Antibody replacements against a bacterial nucleotidyltransferase domain protein

A lone tryptophan marks the binding site, in a helix that mixes hydrophobic and polar side chains and lies near a strand and several loop residues. The target is a bacterial polymerase beta nucleotidyltransferase domain-containing protein, and the binder is an antibody Fv. All structures and binding effects here are computed, not measured.

Target sequence: MAIEERIRRQIMEIMRKNPEVLRVTLFGSRARGDESARSDIDLAVKAPALSQRKWLELVMSLEQMDTLLPIDVVRWEEAPTDLKSKITQEGKVLYERS

Starting design: VH: QVQLQESGPGLVKPSETLSLTCTVSGFSIRYGIWHWVRQAPGKGLEWLGVISGGGTTLYNTPFTSRLTISVDTSKNQFSLKLSSVTAADTAVYYCARSADYGTLHWGQGTLVTVSS VL: EIVLTQSPDFQSVTPKEKVTITCRASQSVGKDLHWYQQKPDQSPKLLIKHASILQSGIPSRFSGSGSGTDFTLTINSLEAEDAATYYCQQSNSALITFGQGTKLEIK

Predicted complex (target, then binder):
Amino acid sequence: MAIEERIRRQIMEIMRKNPEVLRVTLFGSRARGDESARSDIDLAVKAPALSQRKWLELVMSLEQMDTLLPIDVVRWEEAPTDLKSKITQEGKVLYERS
Amino acid sequence: QVQLQESGPGLVKPSETLSLTCTVSGFSIRYGIWHWVRQAPGKGLEWLGVISGGGTTLYNTPFTSRLTISVDTSKNQFSLKLSSVTAADTAVYYCARSADYGTLHWGQGTLVTVSS
Amino acid sequence: EIVLTQSPDFQSVTPKEKVTITCRASQSVGKDLHWYQQKPDQSPKLLIKHASILQSGIPSRFSGSGSGTDFTLTINSLEAEDAATYYCQQSNSALITFGQGTKLEIK
Repeated sequence: MAIEERIRRQIMEIMRKNPEVLRVTLFGSRARGDESARSDIDLAVKAPALSQRKWLELVMSLEQMDTLLPIDVVRWEEAPTDLKSKITQEGKVLYERS
Repeated sequence: QVQLQESGPGLVKPSETLSLTCTVSGFSIRYGIWHWVRQAPGKGLEWLGVISGGGTTLYNTPFTSRLTISVDTSKNQFSLKLSSVTAADTAVYYCARSADYGTLHWGQGTLVTVSS
Repeated sequence: EIVLTQSPDFQSVTPKEKVTITCRASQSVGKDLHWYQQKPDQSPKLLIKHASILQSGIPSRFSGSGSGTDFTLTINSLEAEDAATYYCQQSNSALITFGQGTKLEIK
């Protein structure tokens, strides 16, 4: 709903290639439902076992998705406490490894 | 809308440490992927390394022993330190942000001359 | 490391002519290849993103094509202000790389 299906599919394809990713959470205006059509897509990614290089490659893959919308990515493990609280309060889980 | 501005000394003595800061406005540094690139006079573009807003780094292989990139989220800045410089390190230094499709959004660039 | 090799290194060209610059990658980069123009004493300026998407504000005489390992930047009907150095850049890897550059001069 807050994210076009075409963009969701690209996120899922990227996550399938990265089994160390545990969770992807949408936050910000698109999670709250107060976004505009041009609003950023804000993603928090939980991946504690992902190496330094693989993390940077994952972020670049997400930012290189076929969309004109800005993609903002934060690593959950590196997020400051106030941001983690915001994500927990307003976030919508897009992907979670079972 | 994102603006990047390099700052630091324009002249550095050989064997000392080159230190530059990139100040970011219009976007929070904690969410982006931030690069340093340089260009020696008359030469091509040379990627130095990258840092995420959370502090994860990756350096180009020739620089791994001399280069440190760091981020200061309270000042919305990231920085470069290059130790043990020589005349070969004379270049215009650019900071940049990863943008759509993996393109780069560039700062203005700052010339650093390594000279006695 | 993904090496990008541009051709030619240098070309002296006449206005109104068509100019073609190539970039060859040492391994496939998909469509994750971009083109920049750089004039003396300026930052690189994005021309083409994702192999073929023209950046907003760039004249339509510029176009890009290719995928995988072979890419082309084309300038149809060269203008005097197009005298510059052109770079390709890949983003298929976190270790990004640039081509060595192609300098165009006006005859």

Numbering is sequential along each chain. Binder residues are marked VH or VL, and all others belong to the target. Each round is compared with the parent sequence, the best design so far.

Round 1 changes VH Ile33 to Val and VH Thr56 to Ser, and predicted affinity rises. In CDR-H1, the valine still rests on Val59. In CDR-H2, the serine keeps the Gln52 contact and the hydrogen bond to Glu78 but gives up packing against Trp55 and Leu56. VH Val50 takes over from VH Leu58 against Leu56. Smaller side chains may let the loops settle differently, though neither replacement is tested alone. Both are carried forward.

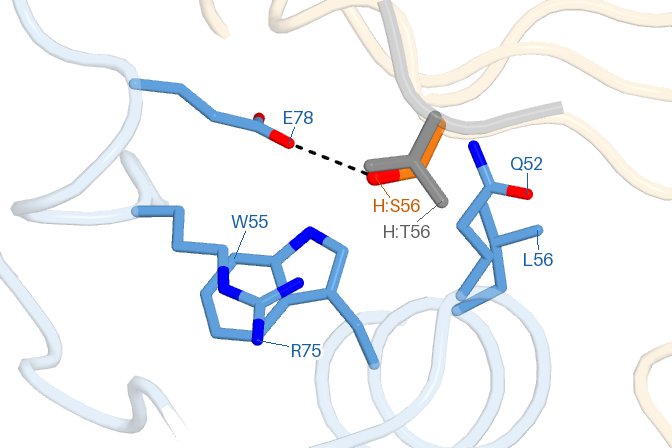
VH Thr56 to Ser near Gln52, Trp55, Leu56 and Glu78, with the old side chain gray, the new one orange and target residues blue. The close-ups each come from a single predicted structure, whose polar contacts are dashed; the description keeps to bonds found in a majority of the models.

Round 2, VL Ser91 to Asp in CDR-L3, gives a far poorer predicted binder. The serine makes a backbone hydrogen bond to Gln64, whereas the variant cannot be placed reliably on the target. A charge may be hard to accommodate so close to the helix. The serine stays.

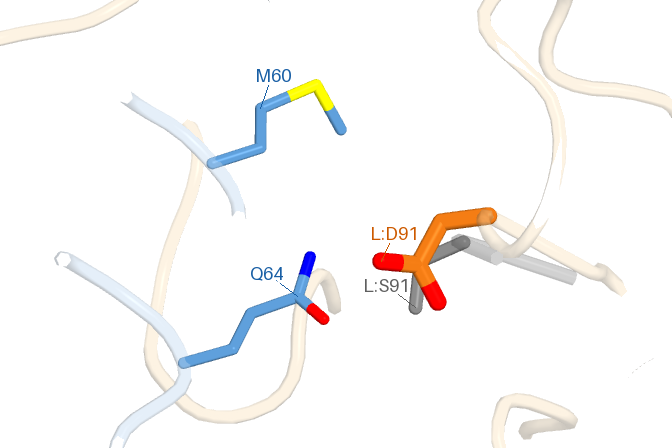
VL Ser91 to Asp, overlaid on the parent pose beside Met60 and Gln64.

In round 3, VH Ser98 to Thr and VH Thr103 to Ser, both in CDR-H3, make a better predicted binder. VH position 98 only grazes Glu63 before and after, and VH position 103 has no lasting contact either way, so their own contacts do not explain the gain. An added hydrogen bond from VL Ser91 to Gln64 suggests an indirect effect. Both enter the parent sequence.

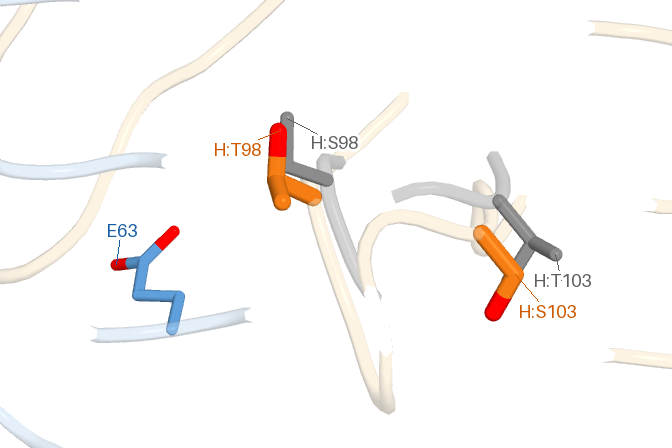
VH Ser98 to Thr and VH Thr103 to Ser, shown with Glu63.

Round 4 pairs VH Ser56 to Asn with VH Tyr101 to Asp, and predicted affinity falls sharply. In the parent sequence, the serine hydrogen-bonds to Glu78. The CDR-H3 tyrosine lies against Asp66 and Leu68 and hydrogen-bonds to Asp66 and the Thr67 backbone. The variant has no dependable modelled complex. Trading that ring for an acid beside Asp66 is a plausible cause, but the asparagine may contribute. Neither is kept.

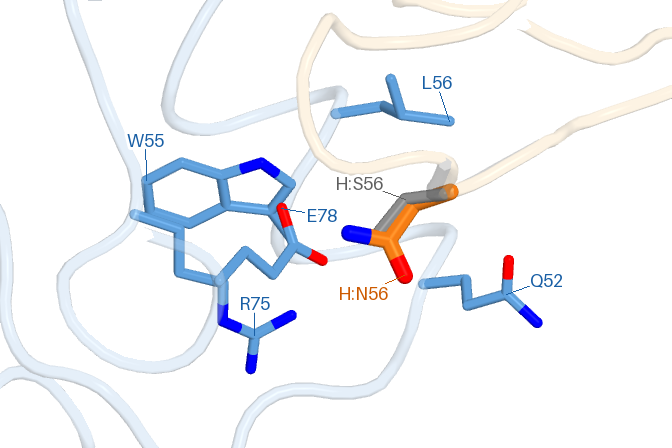
VH Ser56 to Asn, set on the parent pose near Gln52, Leu56 and Glu78.

Round 5 changes VH Tyr31 to Asp in CDR-H1. The result is a much poorer predicted binder and is dropped. The tyrosine covers Asp72 and Val74 on the strand, and without it no clear binding orientation emerges. Aspartate offers little packing surface and probably repels Asp72.

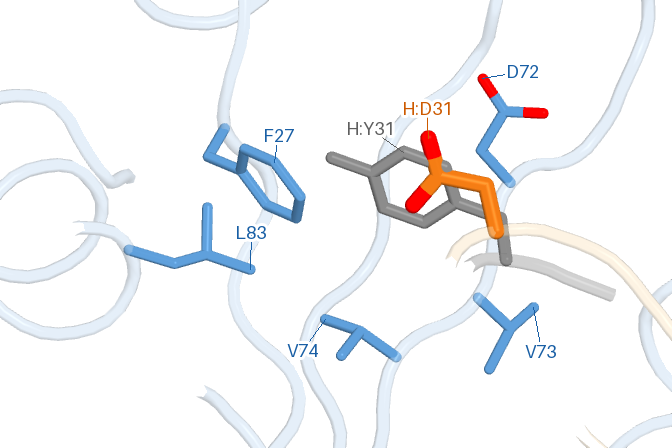
VH Tyr31 to Asp, superimposed on the parent pose by target Phe27, Asp72 and Val74.

With VH Tyr101 to Ser and VL Ile96 to Tyr in round 6, predicted affinity falls. The new CDR-L3 tyrosine packs against Met60, which isoleucine only brushes, but the serine loses the hold on the Asp66 to Leu68 loop and merely skims Gln64. Contacts also lapse between VH Phe27 and Asp72, VH Tyr31 and Val74, and the VL Ser91 backbone and Gln64. These losses seem to outweigh the new packing, and the parent sequence stands.

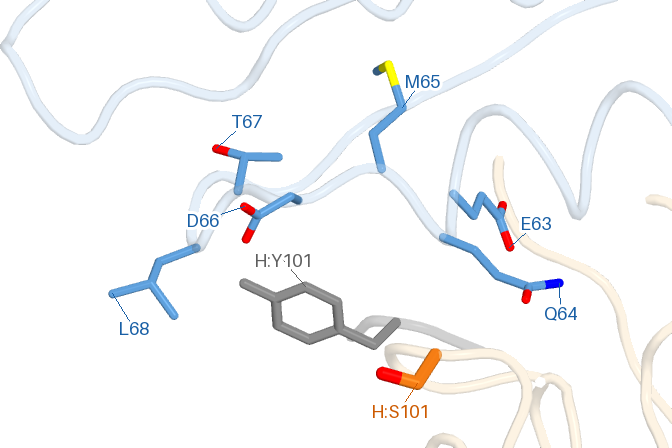
VH Tyr101 to Ser beside Gln64, Asp66, Thr67 and Leu68.

Round 7 introduces VH Ser52 to Phe and VH Gly54 to Lys in CDR-H2, and predicted affinity falls steeply. Both original residues lightly touch Glu78, and the serine also borders Trp55 and Leu56. The variant finds no convincing placement. Lysine could in principle pair with Glu78, but there may be too little room for the added bulk. The pair is discarded.

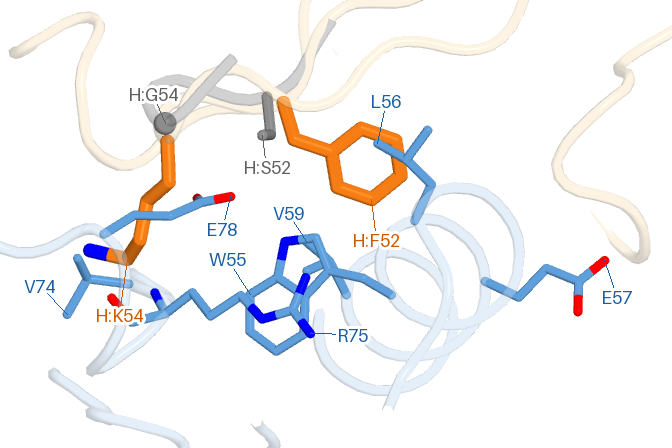
VH Ser52 to Phe and VH Gly54 to Lys, overlaid on the parent pose near Trp55, Leu56 and Glu78.

Round 8, VH Arg30 to Ser in CDR-H1, yields a far better predicted binder. Arginine only grazes Val73, Pro80 and Leu83, and serine is similarly peripheral to Val73, Val74 and Pro80. The gains are next door: VH Tyr31 reaches target Phe27, VH Gly32 forms a backbone-to-backbone hydrogen bond with Val73, and VH Val33 meets Leu56. Removing the long, charged side chain apparently lets the loop seat against the strand. The serine joins the parent sequence.

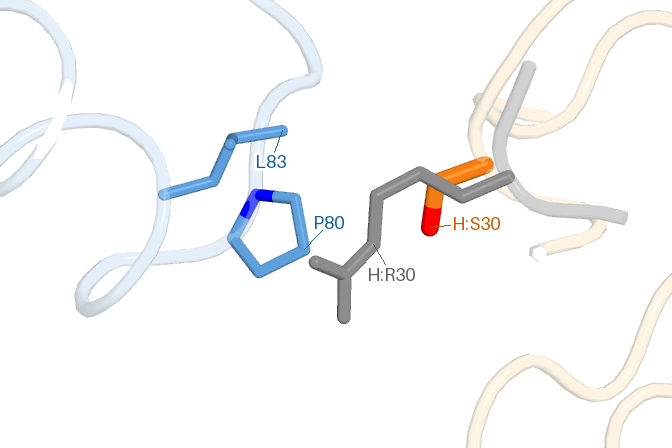
VH Arg30 to Ser, shown with Pro80 and Leu83.

Round 9 changes VH Tyr31 to Lys, and predicted affinity falls a long way. Lysine forms a salt bridge with Asp42 and still lies on Asp72 and Val74, but lacks the ring's packing against target Phe27 and Val73. VH Thr57 gains a hydrogen bond to Gln52, while VH Gly32 loses its bond to Val73 and VL Leu95 leaves Arg53. A charge pair seems a poor substitute for aromatic packing here, and tyrosine remains.

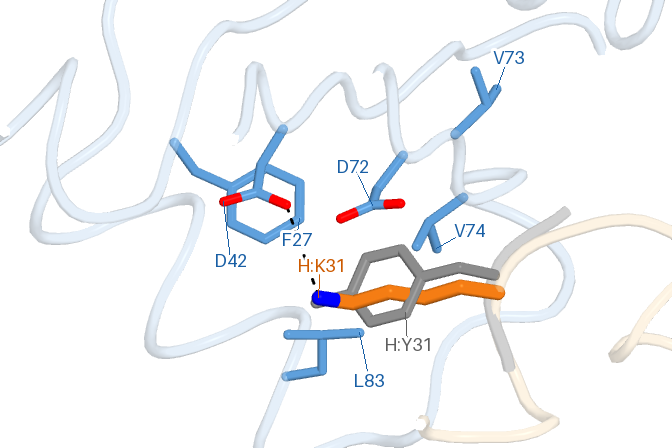
VH Tyr31 to Lys among target Phe27, Asp42, Asp72 and Val74.

In round 10, VL Ala94 to Lys in CDR-L3 produces a poorer predicted binder. Alanine fits against Leu56 and Glu57, but lysine keeps only Glu57, without a salt bridge. VH Val50 picks up Met60, yet VH Leu58 and VL Leu95 both lose Arg53. The long, positive side chain may disturb the fit around that arginine. Alanine is retained.

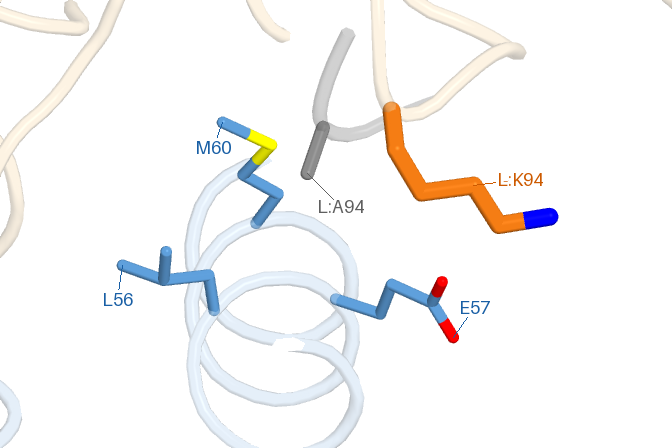
VL Ala94 to Lys beside Leu56, Glu57 and Met60.

Round 11 combines VH Tyr31 to Asp with VL Leu95 to Asp. Predicted affinity falls heavily, and neither is adopted. The tyrosine packs on the strand and the leucine on Arg53, but the variant's placement is too uncertain to assign contacts. The VH replacement is very damaging alone in round 5, so this says little about an acid facing Arg53.

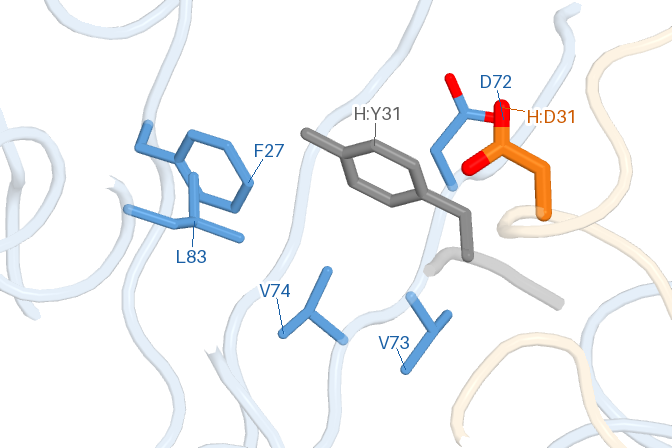
VH Tyr31 to Asp with target Phe27, Asp72, Val73 and Val74.

Round 12 makes VH Phe27 to Arg and VH Ser30 to Gly, giving a poorer predicted binder. Arginine exchanges packing on Asp72 for a salt bridge, glycine retains only a faint touch on Val73, and VH Val33 loses Leu56. The charge pair may not repay the lost ring, or glycine may loosen CDR-H1. The parent sequence is unchanged.

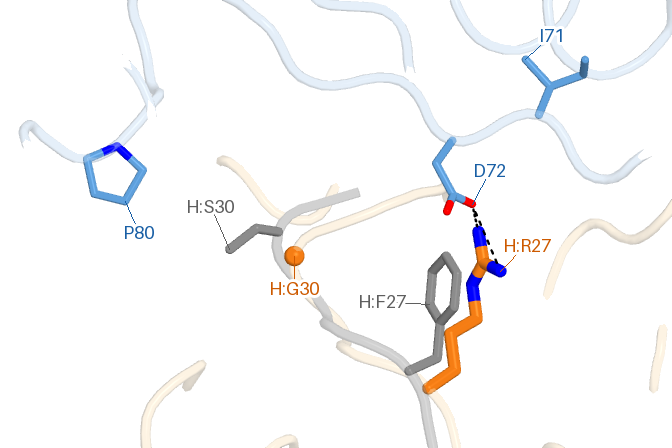
VH Phe27 to Arg and VH Ser30 to Gly near Ile71, Asp72 and Pro80.

Round 13 joins VH Tyr31 to Asp with VL Asn92 to Asp, and predicted affinity falls greatly. The CDR-L3 asparagine has no persistent target contact, and the variant has no trustworthy bound arrangement. Losing the tyrosine is probably explanation enough, as in round 5. Both are set aside.

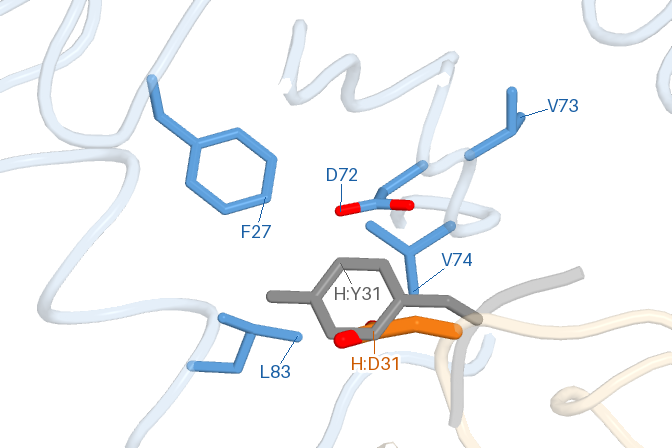
VH Tyr31 to Asp, placed on the parent pose near target Phe27, Asp72, Val74 and Leu83.

In round 14, VL Asp32 to Tyr in CDR-L1 makes a better predicted binder. Aspartate scarcely reaches Gln64, whereas tyrosine packs against it. The ring likely supplies a broad surface for the glutamine at the end of the helix, and it is carried forward.

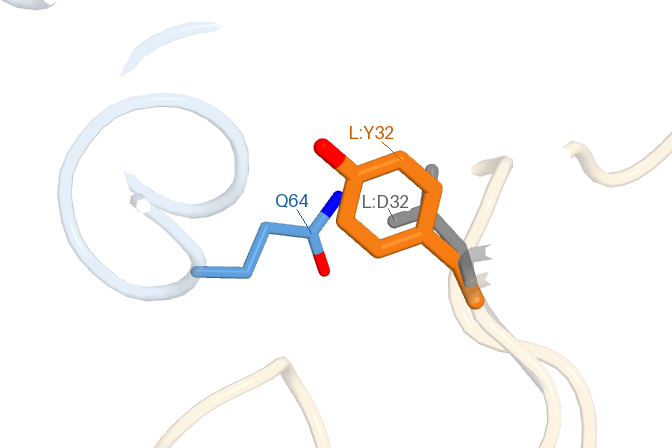
VL Asp32 to Tyr beside Gln64.

Round 15 brings VH Val33 to Phe and VH Thr57 to Tyr, and the variant is a far poorer predicted binder. Valine nestles against Leu56 and Val59, and the CDR-H2 threonine makes a backbone hydrogen bond to Gln52. With both rings present, no reliable complex is modelled. Crowding against the helix is a reasonable guess, though either replacement could be responsible. Neither is kept.

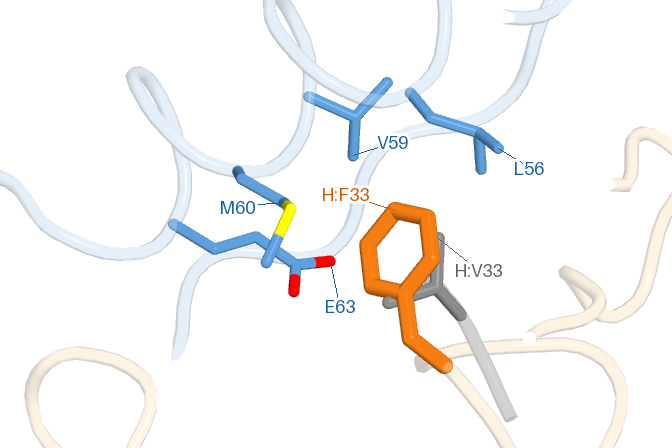
VH Val33 to Phe among Leu56, Val59, Met60 and Glu63.

Round 16 changes VH Gly32 to Tyr and VH Gly55 to Tyr, and predicted affinity falls sharply. VH Tyr32 loses the backbone bond to Val73 and only brushes Glu63, Pro70, Ile71 and Asp72. VH Tyr55 stays as marginal to Gln52 and Glu78 as glycine. VH Thr57 adds a hydrogen bond to Gln52, but VH Phe27 leaves Asp72, suggesting that CDR-H1 is pushed off the strand. Both glycines stay.

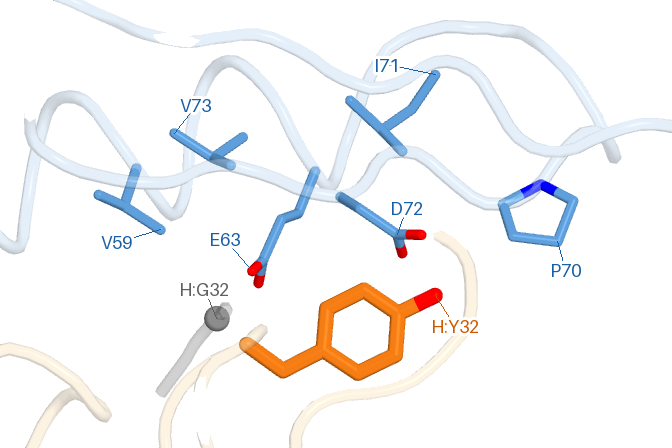
VH Gly32 to Tyr near Glu63, Pro70, Ile71, Asp72 and Val73.

The best design comes from round 14 and is a far better predicted binder than the start, with a confidently modelled interface. It carries VH Arg30 to Ser, VH Ile33 to Val, VH Thr56 to Ser, VH Ser98 to Thr, VH Thr103 to Ser and VL Asp32 to Tyr.

Final design: VH: QVQLQESGPGLVKPSETLSLTCTVSGFSISYGVWHWVRQAPGKGLEWLGVISGGGSTLYNTPFTSRLTISVDTSKNQFSLKLSSVTAADTAVYYCARTADYGSLHWGQGTLVTVSS VL: EIVLTQSPDFQSVTPKEKVTITCRASQSVGKYLHWYQQKPDQSPKLLIKHASILQSGIPSRFSGSGSGTDFTLTINSLEAEDAATYYCQQSNSALITFGQGTKLEIK

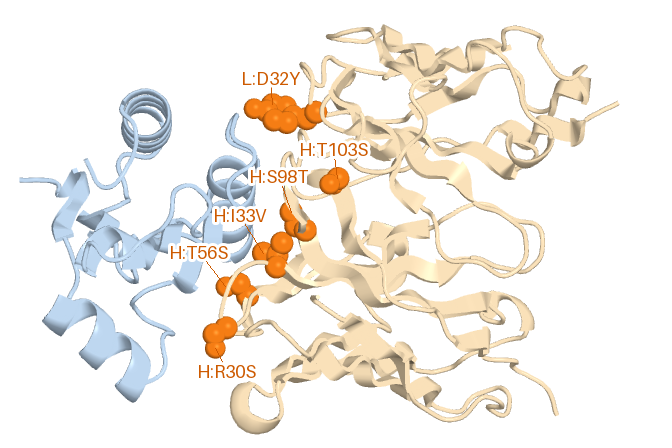
The whole final complex, with the target pale blue, the binder pale orange and side chains that differ from the start as orange spheres.

Against this target, the predictions favor aromatic contacts supported by small neighbours. VH Tyr31 covers the strand and target Phe27, VH Phe27 rests on Asp72, VH Tyr101 holds the Asp66 to Leu68 loop, and VL Tyr32 meets Gln64. Serine at VH 30 and glycine at VH 32 appear to permit backbone pairing with Val73. Along the helix, compact hydrophobic side chains at VH 33, VH 50 and VL 94 surround Leu56, while VH Leu58 and VL Leu95 pack on Arg53. Small polar residues complete the interface, with VH Ser56 and VH Thr57 at Gln52 and VL Ser91 at Gln64.

The predictions disfavor either charge at VH 31, aspartate at VL 91 and lysine at VL 94. Paired replacements also caution, less decisively, against removing the rings at VH 27 and VH 101 or adding bulk at the small CDR-H1 and CDR-H2 positions. Neither variant that trades a ring for a salt bridge is a better predicted binder.